# A nanobody against an acidic loop of argininosuccinate lyase

A lone tryptophan marks this site, set in a loop crowded with aspartates and glutamates. The neighbouring strands add a tyrosine, an arginine and still more carboxylates. The target is argininosuccinate lyase from Pseudomonadota, possibly a single domain of it, and the binder is a 122-residue nanobody.

Target sequence: MKTVLRIAALMALTAWSGTAAANTFSLTIVNKTRSVVEAFYTSPVGEDDWEEDMLGDEVIAPGKQKTIRFKDDRNVCKYDMRFEFGGGDLEPLEDTQNLCDLGTYTITE

Starting nanobody: DVQLVESGGGLVQPGGSLRLSCAASGFTSRIRVMGWFRQAPGKEREFIGAIRLRNGITFYAVSVKGRFTISRDNSKNTLYLQMNSLRPEDTAVYYCAADALKSKTSGIILYWGQGTLVTVSS

Here is the predicted structure of the unmutated complex.
């Protein structure tokens, strides 16, 4: 049936607050699930509205990864994230992370 | 919010064809699935078919498979329902529907149009 197991394993290098001048950074999403990641939404913590799907017309197939570039002139590092999956087997995954220096976010079942 | 407006309903003879349109406006970039439902007098609203906008995959209720076709224009803001080989039992108010991710607190919301009447009668 549905397997709802969400483990976000992360190698967080916590940046100190003194380096928030650059608002362009990269995040690599690694899909280690059996499902396709069909959508990736983000929004600054404190905002209720999700921003546009960061994958556009693309998806992240099982076992694959995709690097996403963020450009945000709001000088924001803490984001809520929402991942949606194809096939109906996985519920959406939501999490909150400091994205400015995270580098990689791995999705496992 | 998402707003949906159906058009194209009317009177048609049995065996005839009719094409319905649904124009979407508002937060249309957030729409994930669009579809058609119908409601005959005194009956519950019935699913007809839908299309997933990301990949264009369609699915249909058994009652209309082979007779009805869902399509959209390239902008993905207009949904069509082509109805062929119409029968008197297809008489109903036809509704366009869409689901969209609205917000963190509201989640996914299902939006409805106002409906367009299709009458199949000799």
């Amino acid at each position: 049936m549905k397997t709802v197991l969400r483990i976000a394993a992360l190698m967080a290098l916590t940046a100190w607050s003194g380096t928030a001048a650059a608002n362009t950074f990269s995040l690599t999403i690694v899909n280690k699930t059996r499902s396709v990641v069909e959508a990736f939404y983000t929004s600054p913590v404190g905002e209720d509205d999700w921003e546009e799907d960061m994958l556009g017309d693309e998806v992240i197939a099982p076992g694959k990864q995709k690097t996403i570039r963020f450009k945000d002139d709001r000088n924001v590092c803490k984001y809520d994230m929402r991942f949606e999956f194809g096939g109906g087997d996985l519920e959406p995954l939501e999490d909150t992370q400091n994205l400015c220096d995270l580098g990689t976010y791995t999705i496992t079942e | 919010d998402v707003q949906l407006v159906e058009s194209g309903g009317g009177l048609v003879q049995p065996g005839g064809s009719l094409r319905l349109s649904c124009a979407a406006s508002g937060f249309t970039s957030r729409i994930r699935v669009m579809g058609w439902f119908r409601q005959a007098p005194g009956k519950e609203r019935e699913f007809i078919g839908a299309i997933r906008l990301r990949n264009g995959i369609t699915f249909y209720a058994v009652s209309v498979k082979g007779r009805f076709t869902i399509s959209r224009d390239n902008s993905k803001n207009t949904l069509y329902l082509q109805m062929n080989s119409l029968r008197p039992e297809d008489t109903a108010v036809y509704y366009c529907a869409a689901d969209a991710l609205k917000s963190k607190t509201s989640g996914i919301i299902l939006y409805w149009g106002q409906g367009t009447l299709v009458t199949v009668s000799s």

All structures and effects here come from comparing computed models of the interface, and none is measured. Numbering is sequential along each chain and follows no antibody scheme.

At the start, the binder's CDR1 lies against target Trp50 and Glu52, CDR2 reaches target Glu38 and Asp53, and CDR3 runs past target Asp48 and over the strands. Each trial mutates the baseline, the best design so far, and is compared with it.

## Trial 1: Ser29→Asp

The mutation Ser29→Asp in CDR1 is predicted to be neutral for binding. The serine hydrogen-bonds to target Glu52, whereas the aspartate finds no lasting partner. That bond seems to be worth little here, since even a like charge in its place is tolerated. The baseline keeps serine.

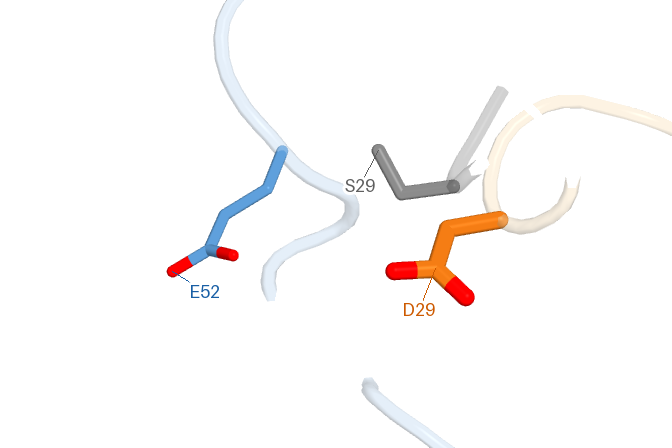
Binder Ser29→Asp beside target Glu52, with the old side chain in gray, the new one in orange and the target in blue. Throughout, dashed lines are the polar contacts of just the one model drawn; some don't hold up in repeat predictions, and the text doesn't count them.

## Trial 2: Ser103→Lys and Ser106→Gly

When you put Ser103→Lys and Ser106→Gly into CDR3, predicted affinity for the target falls. Binder Ser103 rests against target Asp48 and hydrogen-bonds to it, while binder Ser106 has no consistent contact. The variant cannot be placed reliably on the target. Lysine may be too long for the spot, or glycine may slacken the loop, but the effects cannot be separated. Neither mutation is kept.

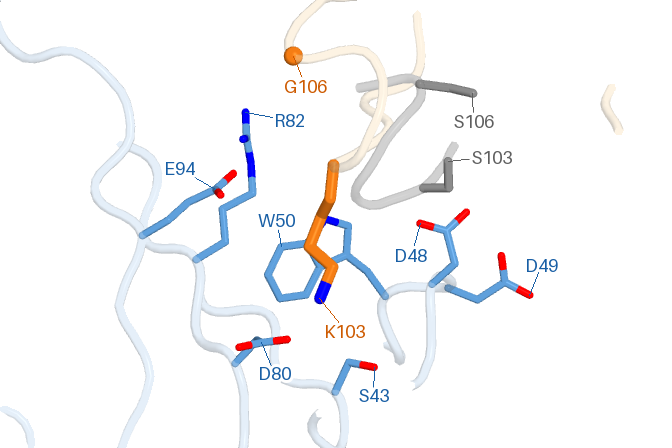
Ser103→Lys and Ser106→Gly, superposed on the earlier design's pose, near target Asp48, Asp49, Trp50 and Arg82.

## Trial 3: Arg30→Leu

Arg30→Leu in CDR1 is expected to make the nanobody a looser binder than the baseline. The arginine lies against target Trp50 and donates a hydrogen bond to its backbone. With leucine the binding mode becomes uncertain, plausibly because a hydrocarbon cannot satisfy a backbone carbonyl. Arginine stays.

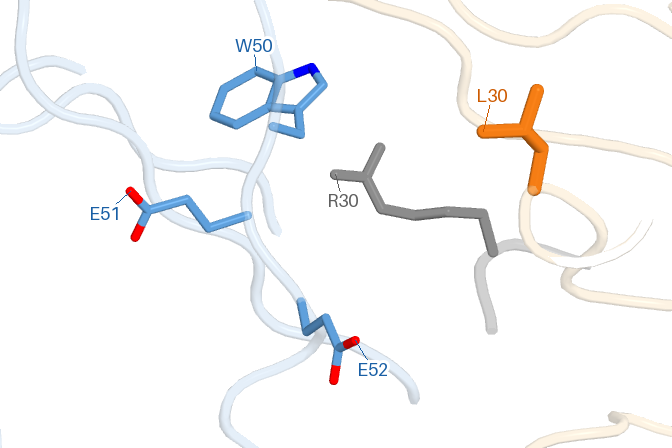
Arg30→Leu with target Trp50, Glu51 and Glu52.

## Trial 4: Lys104→Ser

With Lys104→Ser in CDR3, the modelled hold of the binder on the target loosens. The lysine forms a salt bridge with target Asp80 and hydrogen-bonds to target Ser43 and the backbone of Pro44 and Glu47. It also nestles against target Asp48 and Trp50, and its main chain pairs with that of Asp48.

Such a cluster of oxygens suits an ammonium group on a long stalk. Serine is presumably too short to reach, though the variant gives no trustworthy pose to check. The baseline stands.

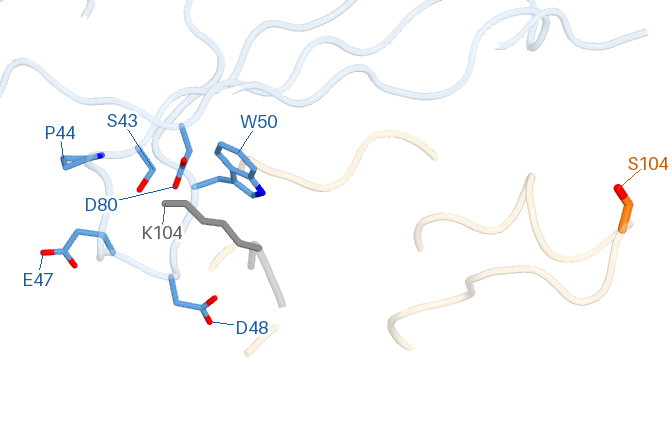
Lys104→Ser, overlaid on the earlier design's pose, among target Ser43, Pro44, Glu47, Asp48, Trp50 and Asp80.

## Trial 5: Arg30→Lys

The change is Arg30→Lys, and the predicted hold is neither tighter nor looser. Lysine keeps the hydrogen bond to the backbone of target Trp50 but gives up the arginine's packing against that residue. Set beside leucine, this suggests that the donor matters more than the packing. The baseline retains arginine.

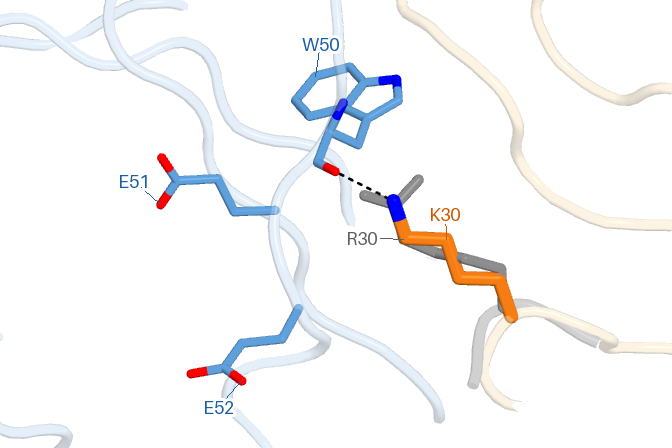
Arg30→Lys beside target Trp50, Glu51 and Glu52.

## Trial 6: Ser103→Pro

Ser103→Pro is computed to be unfavorable for binding. Proline has no hydroxyl to replace the serine's hydrogen bond to target Asp48, and its ring restricts the CDR3 backbone. Either could be responsible, and the variant's placement is too uncertain to tell. It is not carried forward.

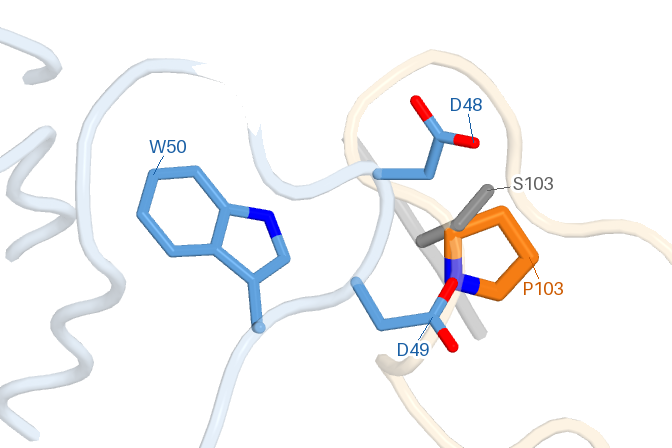
Ser103→Pro with target Asp48, Asp49 and Trp50.

## Trial 7: Ser29→Asn

When you put Ser29→Asn into the binder, predicted affinity holds. The amide hydrogen-bonds to target Glu52 as the hydroxyl does, so one small polar group apparently stands in for another. Serine remains in the baseline.

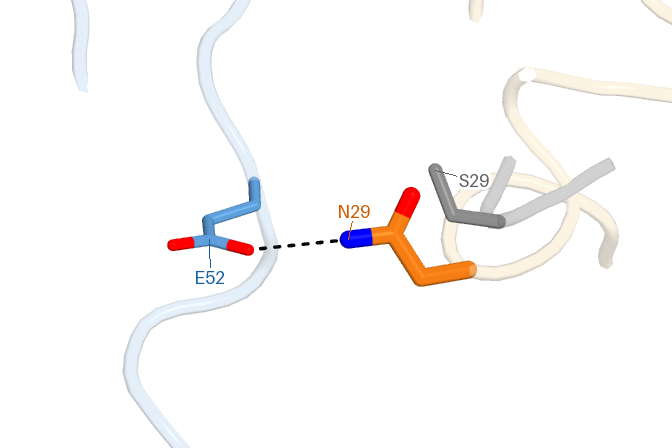
Ser29→Asn next to target Glu52.

## Trial 8: Ile108→Tyr

Ile108→Tyr in CDR3 is predicted to make the nanobody a far tighter binder. Isoleucine only grazes target Arg82, whereas tyrosine lies against target Glu84 and hydrogen-bonds to it. Its greater reach and polar tip probably suit this charged strand.

Elsewhere, binder Phe27 settles against target Glu52, and the backbone of binder Ser29 bonds to that same glutamate. Binder Asp1 comes close to target Asp49, a like-charge pairing that seems to be outweighed. This variant becomes the baseline.

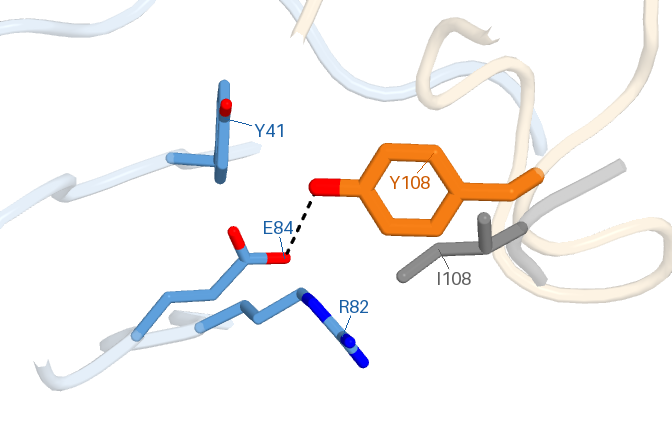
Ile108→Tyr with target Tyr41, Arg82 and Glu84.

## Trial 9: Ser29→Met

With Ser29→Met, the computed hold loosens sharply. In this baseline the serine hydrogen-bonds to target Glu52 and the backbone of Asp53. Methionine instead lies against target Tyr41, Trp50 and Glu51. Binder Phe27 loses target Glu52, and binder Arg30 loses its bond to the backbone of target Trp50. The greasy side chain may draw CDR1 out of position as it meets the aromatic rings. It is dropped.

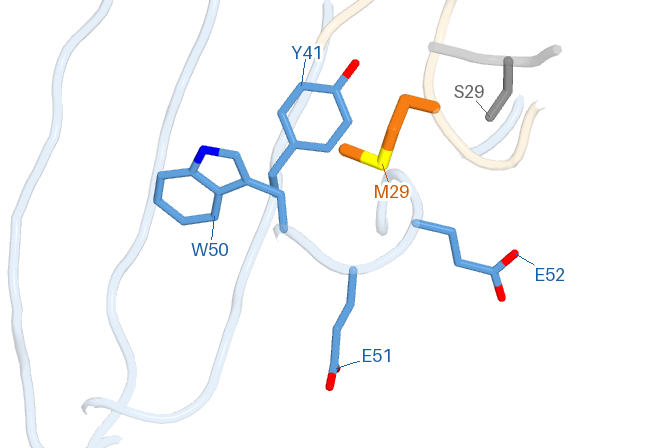
Ser29→Met, with the old binder superposed on the new pose, near target Tyr41, Trp50, Glu51 and Glu52.

## Trial 10: Lys102→Ser

Here the change is Lys102→Ser in CDR3, and the predicted effect is a looser hold. In the baseline, the lysine makes a salt bridge with target Asp49 and a main-chain hydrogen bond with target Trp50. Serine merely brushes those residues, and binder Ser103 slips off Asp49 too. A new salt bridge from binder Arg54 to target Glu38 apparently fails to compensate. Lysine stays.

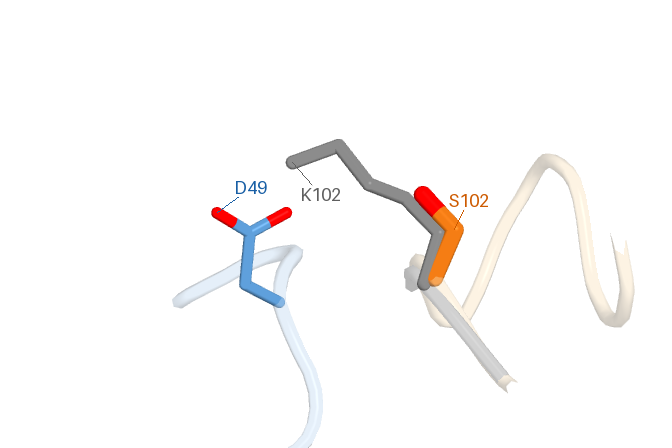
Lys102→Ser beside target Asp49.

## Trial 11: Ser29→Phe

Ser29→Phe is modelled as strongly unfavorable for binding. The serine's hydrogen bonds to target Glu52 and Asp53 give way to a ring leaning on target Glu51. Binder Phe27 again loses its contact, and the salt bridge from binder Lys102 to target Asp49 breaks. As with methionine, a large nonpolar group seems to disturb the interface beyond its own position. The baseline is unchanged.

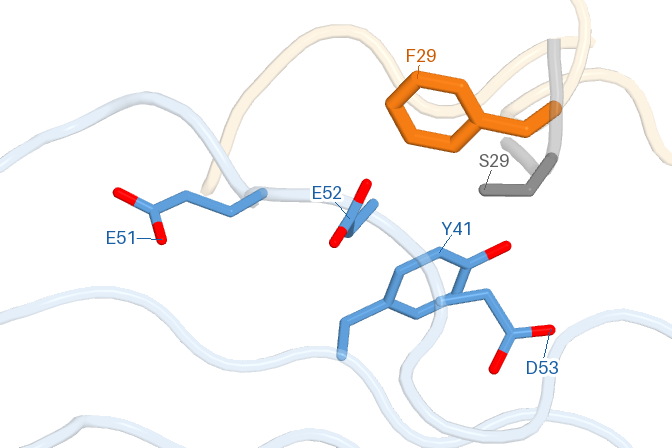
Ser29→Phe with target Tyr41, Glu51, Glu52 and Asp53.

## Trial 12: Ser29→Pro

Put Ser29→Pro into the binder and expected affinity falls. Proline can donate no hydrogen bond, and it trades the serine's polar contacts for a glancing touch on target Tyr41. Binder Lys102 also loses its links to target Asp49 and Trp50. A reshaped CDR1 may alter how the whole nanobody sits. Serine is retained.

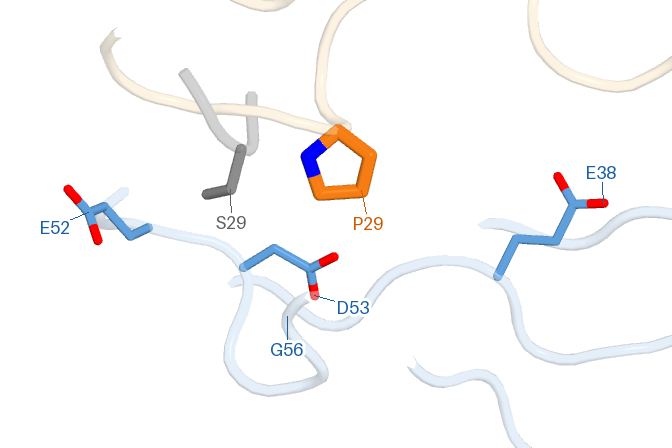
Ser29→Pro with target Glu38, Glu52, Asp53 and Gly56.

## Trial 13: Arg52→Lys and Arg54→Lys

Together, Arg52→Lys and Arg54→Lys in CDR2 are predicted to make a tighter binder. Binder Arg52 hardly reaches target Glu38, but Lys52 forms a salt bridge with it. Binder Arg54 lies against target Glu38 and Val59 and bonds to the Glu38 backbone. Lys54 keeps the Glu38 contacts and adds hydrogen bonds to the backbone of target Gly56 and Glu58, plus a salt bridge with target Asp53. Binder Arg30 also gains contact with target Glu51.

A compact ammonium group may fit these carbonyls well, although arginine makes the same contacts in the starting design. Neither mutation can be credited alone, and both enter the baseline.

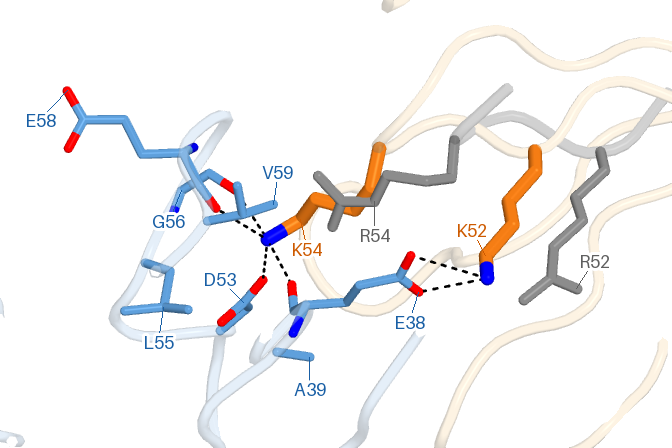
Arg52→Lys and Arg54→Lys among target Glu38, Asp53, Gly56, Glu58 and Val59.

## Trial 14: Arg30→Asn

With Arg30→Asn, the modelled hold tightens. Arginine touches target Tyr41 and Glu51 and bonds to the backbone of Trp50. Asparagine stays against Tyr41 but hydrogen-bonds to the backbone of target Glu51 and Asp53, while binder Ser29 gives up its bonds to target Glu52 and Asp53. Taken with leucine and lysine, this suggests that position 30 needs a partner for the target's main chain more than it needs a charge. Asparagine joins the baseline.

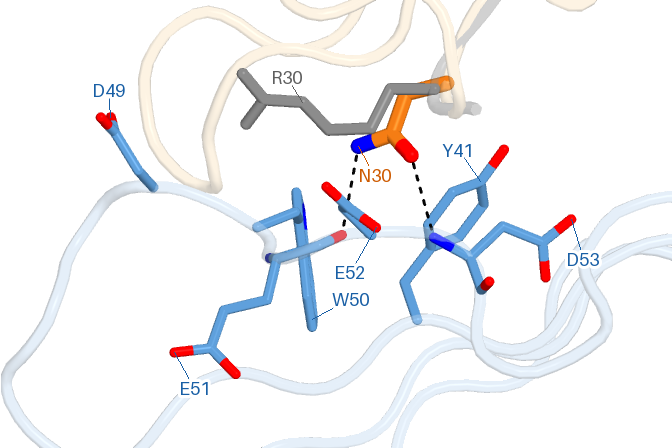
Arg30→Asn with target Tyr41 and the loop from Asp49 to Asp53.

## Trial 15: Asn30→Arg and Ser103→Gly

The changes are Asn30→Arg and Ser103→Gly, and the computed hold is looser. Arginine resumes its earlier contacts, and binder Ser29 regains hydrogen bonds to target Glu52 and Asp53. Glycine loses the serine's bond to target Asp48 and only skims Asp48, Asp49 and Trp50. Reversing the previous trial should already cost something, so the share due to glycine is unclear. Neither is kept.

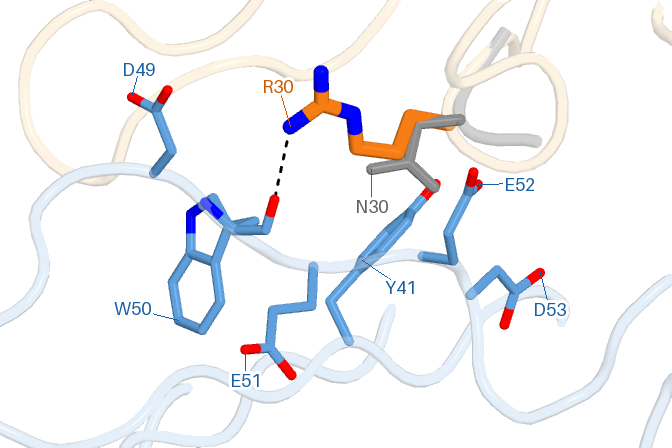
Asn30→Arg with target Tyr41, Trp50, Glu51 and Asp53.

## Trial 16: Lys102→Ile

Lys102→Ile is predicted to be very unfavorable for binding. The main-chain bond to target Trp50 survives, but the salt bridge with target Asp49 goes, and binder Ser103 no longer sits snugly against target Asp48 and Asp49. Both replacements at 102 remove the charge, which points to the salt bridge. The contacts do not explain why isoleucine costs so much. The baseline keeps lysine.

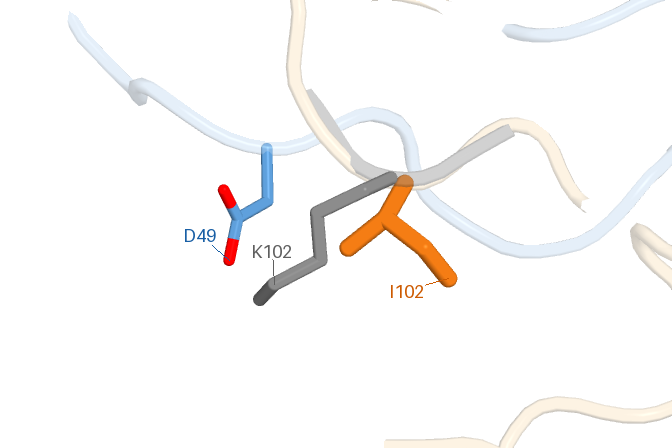
Lys102→Ile next to target Asp49.

## Trial 17: Ser29→His

When you put Ser29→His into the binder, predicted affinity holds steady. With binder Asn30 alongside, the serine is only in faint contact with target Glu52 and Asp53. Histidine rests on Glu52 and hydrogen-bonds to it, without clear benefit. Polarity may therefore matter more than size here, although methionine and phenylalanine meet a different baseline. Serine stays.

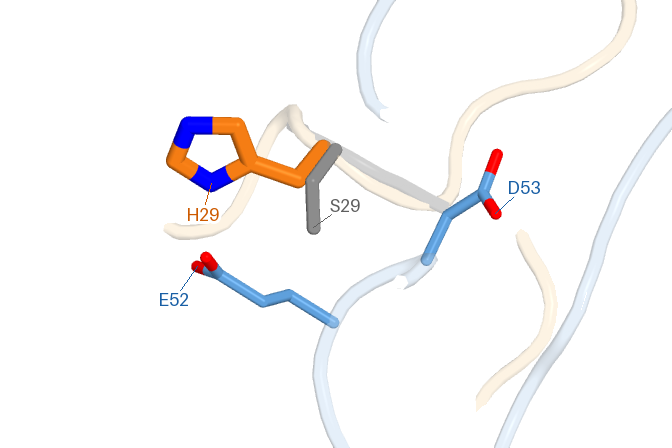
Ser29→His beside target Glu52 and Asp53.

## Trial 18: Leu101→Thr

Leu101→Thr in CDR3 is expected to make a much looser binder than the baseline. Leucine covers target Tyr41 and Trp50. Threonine still touches both and adds a hydrogen bond to target Glu84. Binder Lys54 gains contact with target Asp57, as do binder Lys102 and Lys104 with target Asp49, but binder Ser103 loses its grip on target Asp48 and Asp49.

The smaller, polar side chain probably covers the rings less well and shifts the loop, at a cost the new contacts do not repay. Leucine is retained.

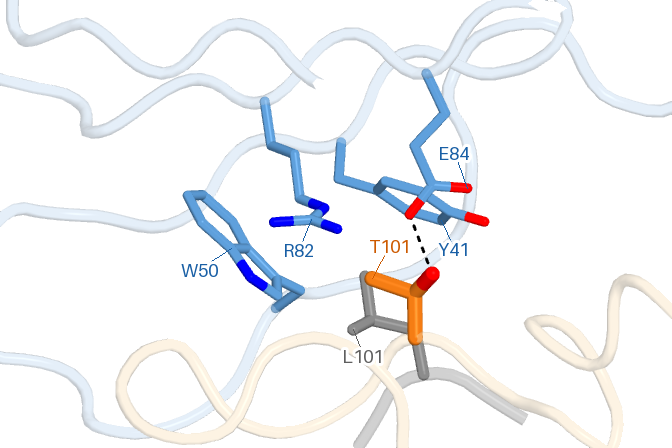
Leu101→Thr with target Tyr41, Trp50, Arg82 and Glu84.

## The best design

The best of the series is the baseline from trial 14, carrying Arg30→Asn, Arg52→Lys, Arg54→Lys and Ile108→Tyr. It is predicted to bind far better than the start, and its interface is modelled with confidence.

Final sequence: DVQLVESGGGLVQPGGSLRLSCAASGFTSNIRVMGWFRQAPGKEREFIGAIKLKNGITFYAVSVKGRFTISRDNSKNTLYLQMNSLRPEDTAVYYCAADALKSKTSGYILYWGQGTLVTVSS

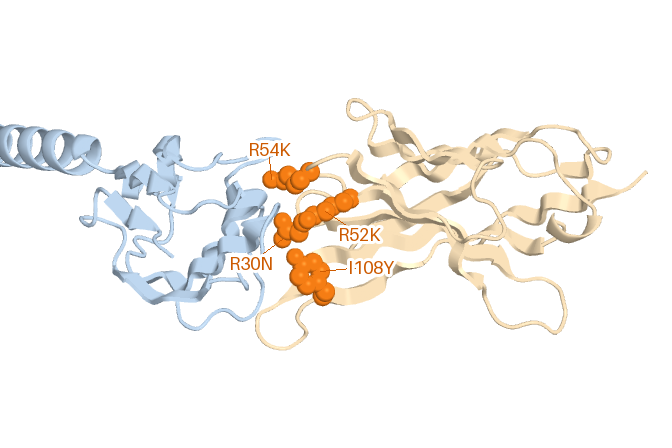
The whole final complex, with the target pale blue, the binder pale orange and the side chains that differ from the start as orange spheres.

## What this target wants from a binder

The predictions favor positive charges placed against particular acids. Binder Lys104 fills the oxygen-lined pocket at target Asp80, and binder Lys102 pairs with target Asp49. In CDR2, Lys52 and Lys54, tested only together, engage target Glu38, Asp53 and nearby carbonyls.

Around these charges, the models favor leucine at binder position 101 over target Tyr41 and Trp50, tyrosine at 108 to reach target Glu84, and serine at 103 against target Asp48. Binder position 30 does best with asparagine bonded to the target's backbone, while 29 accepts a range of polar residues. Binder Phe27 and Thr105 also make contact but are untested.

The changes to avoid, on these predictions, are nonpolar side chains at binder positions 29 and 30, proline at 29 or 103, loss of the lysine at 102 or 104, and a small polar residue such as threonine at 101.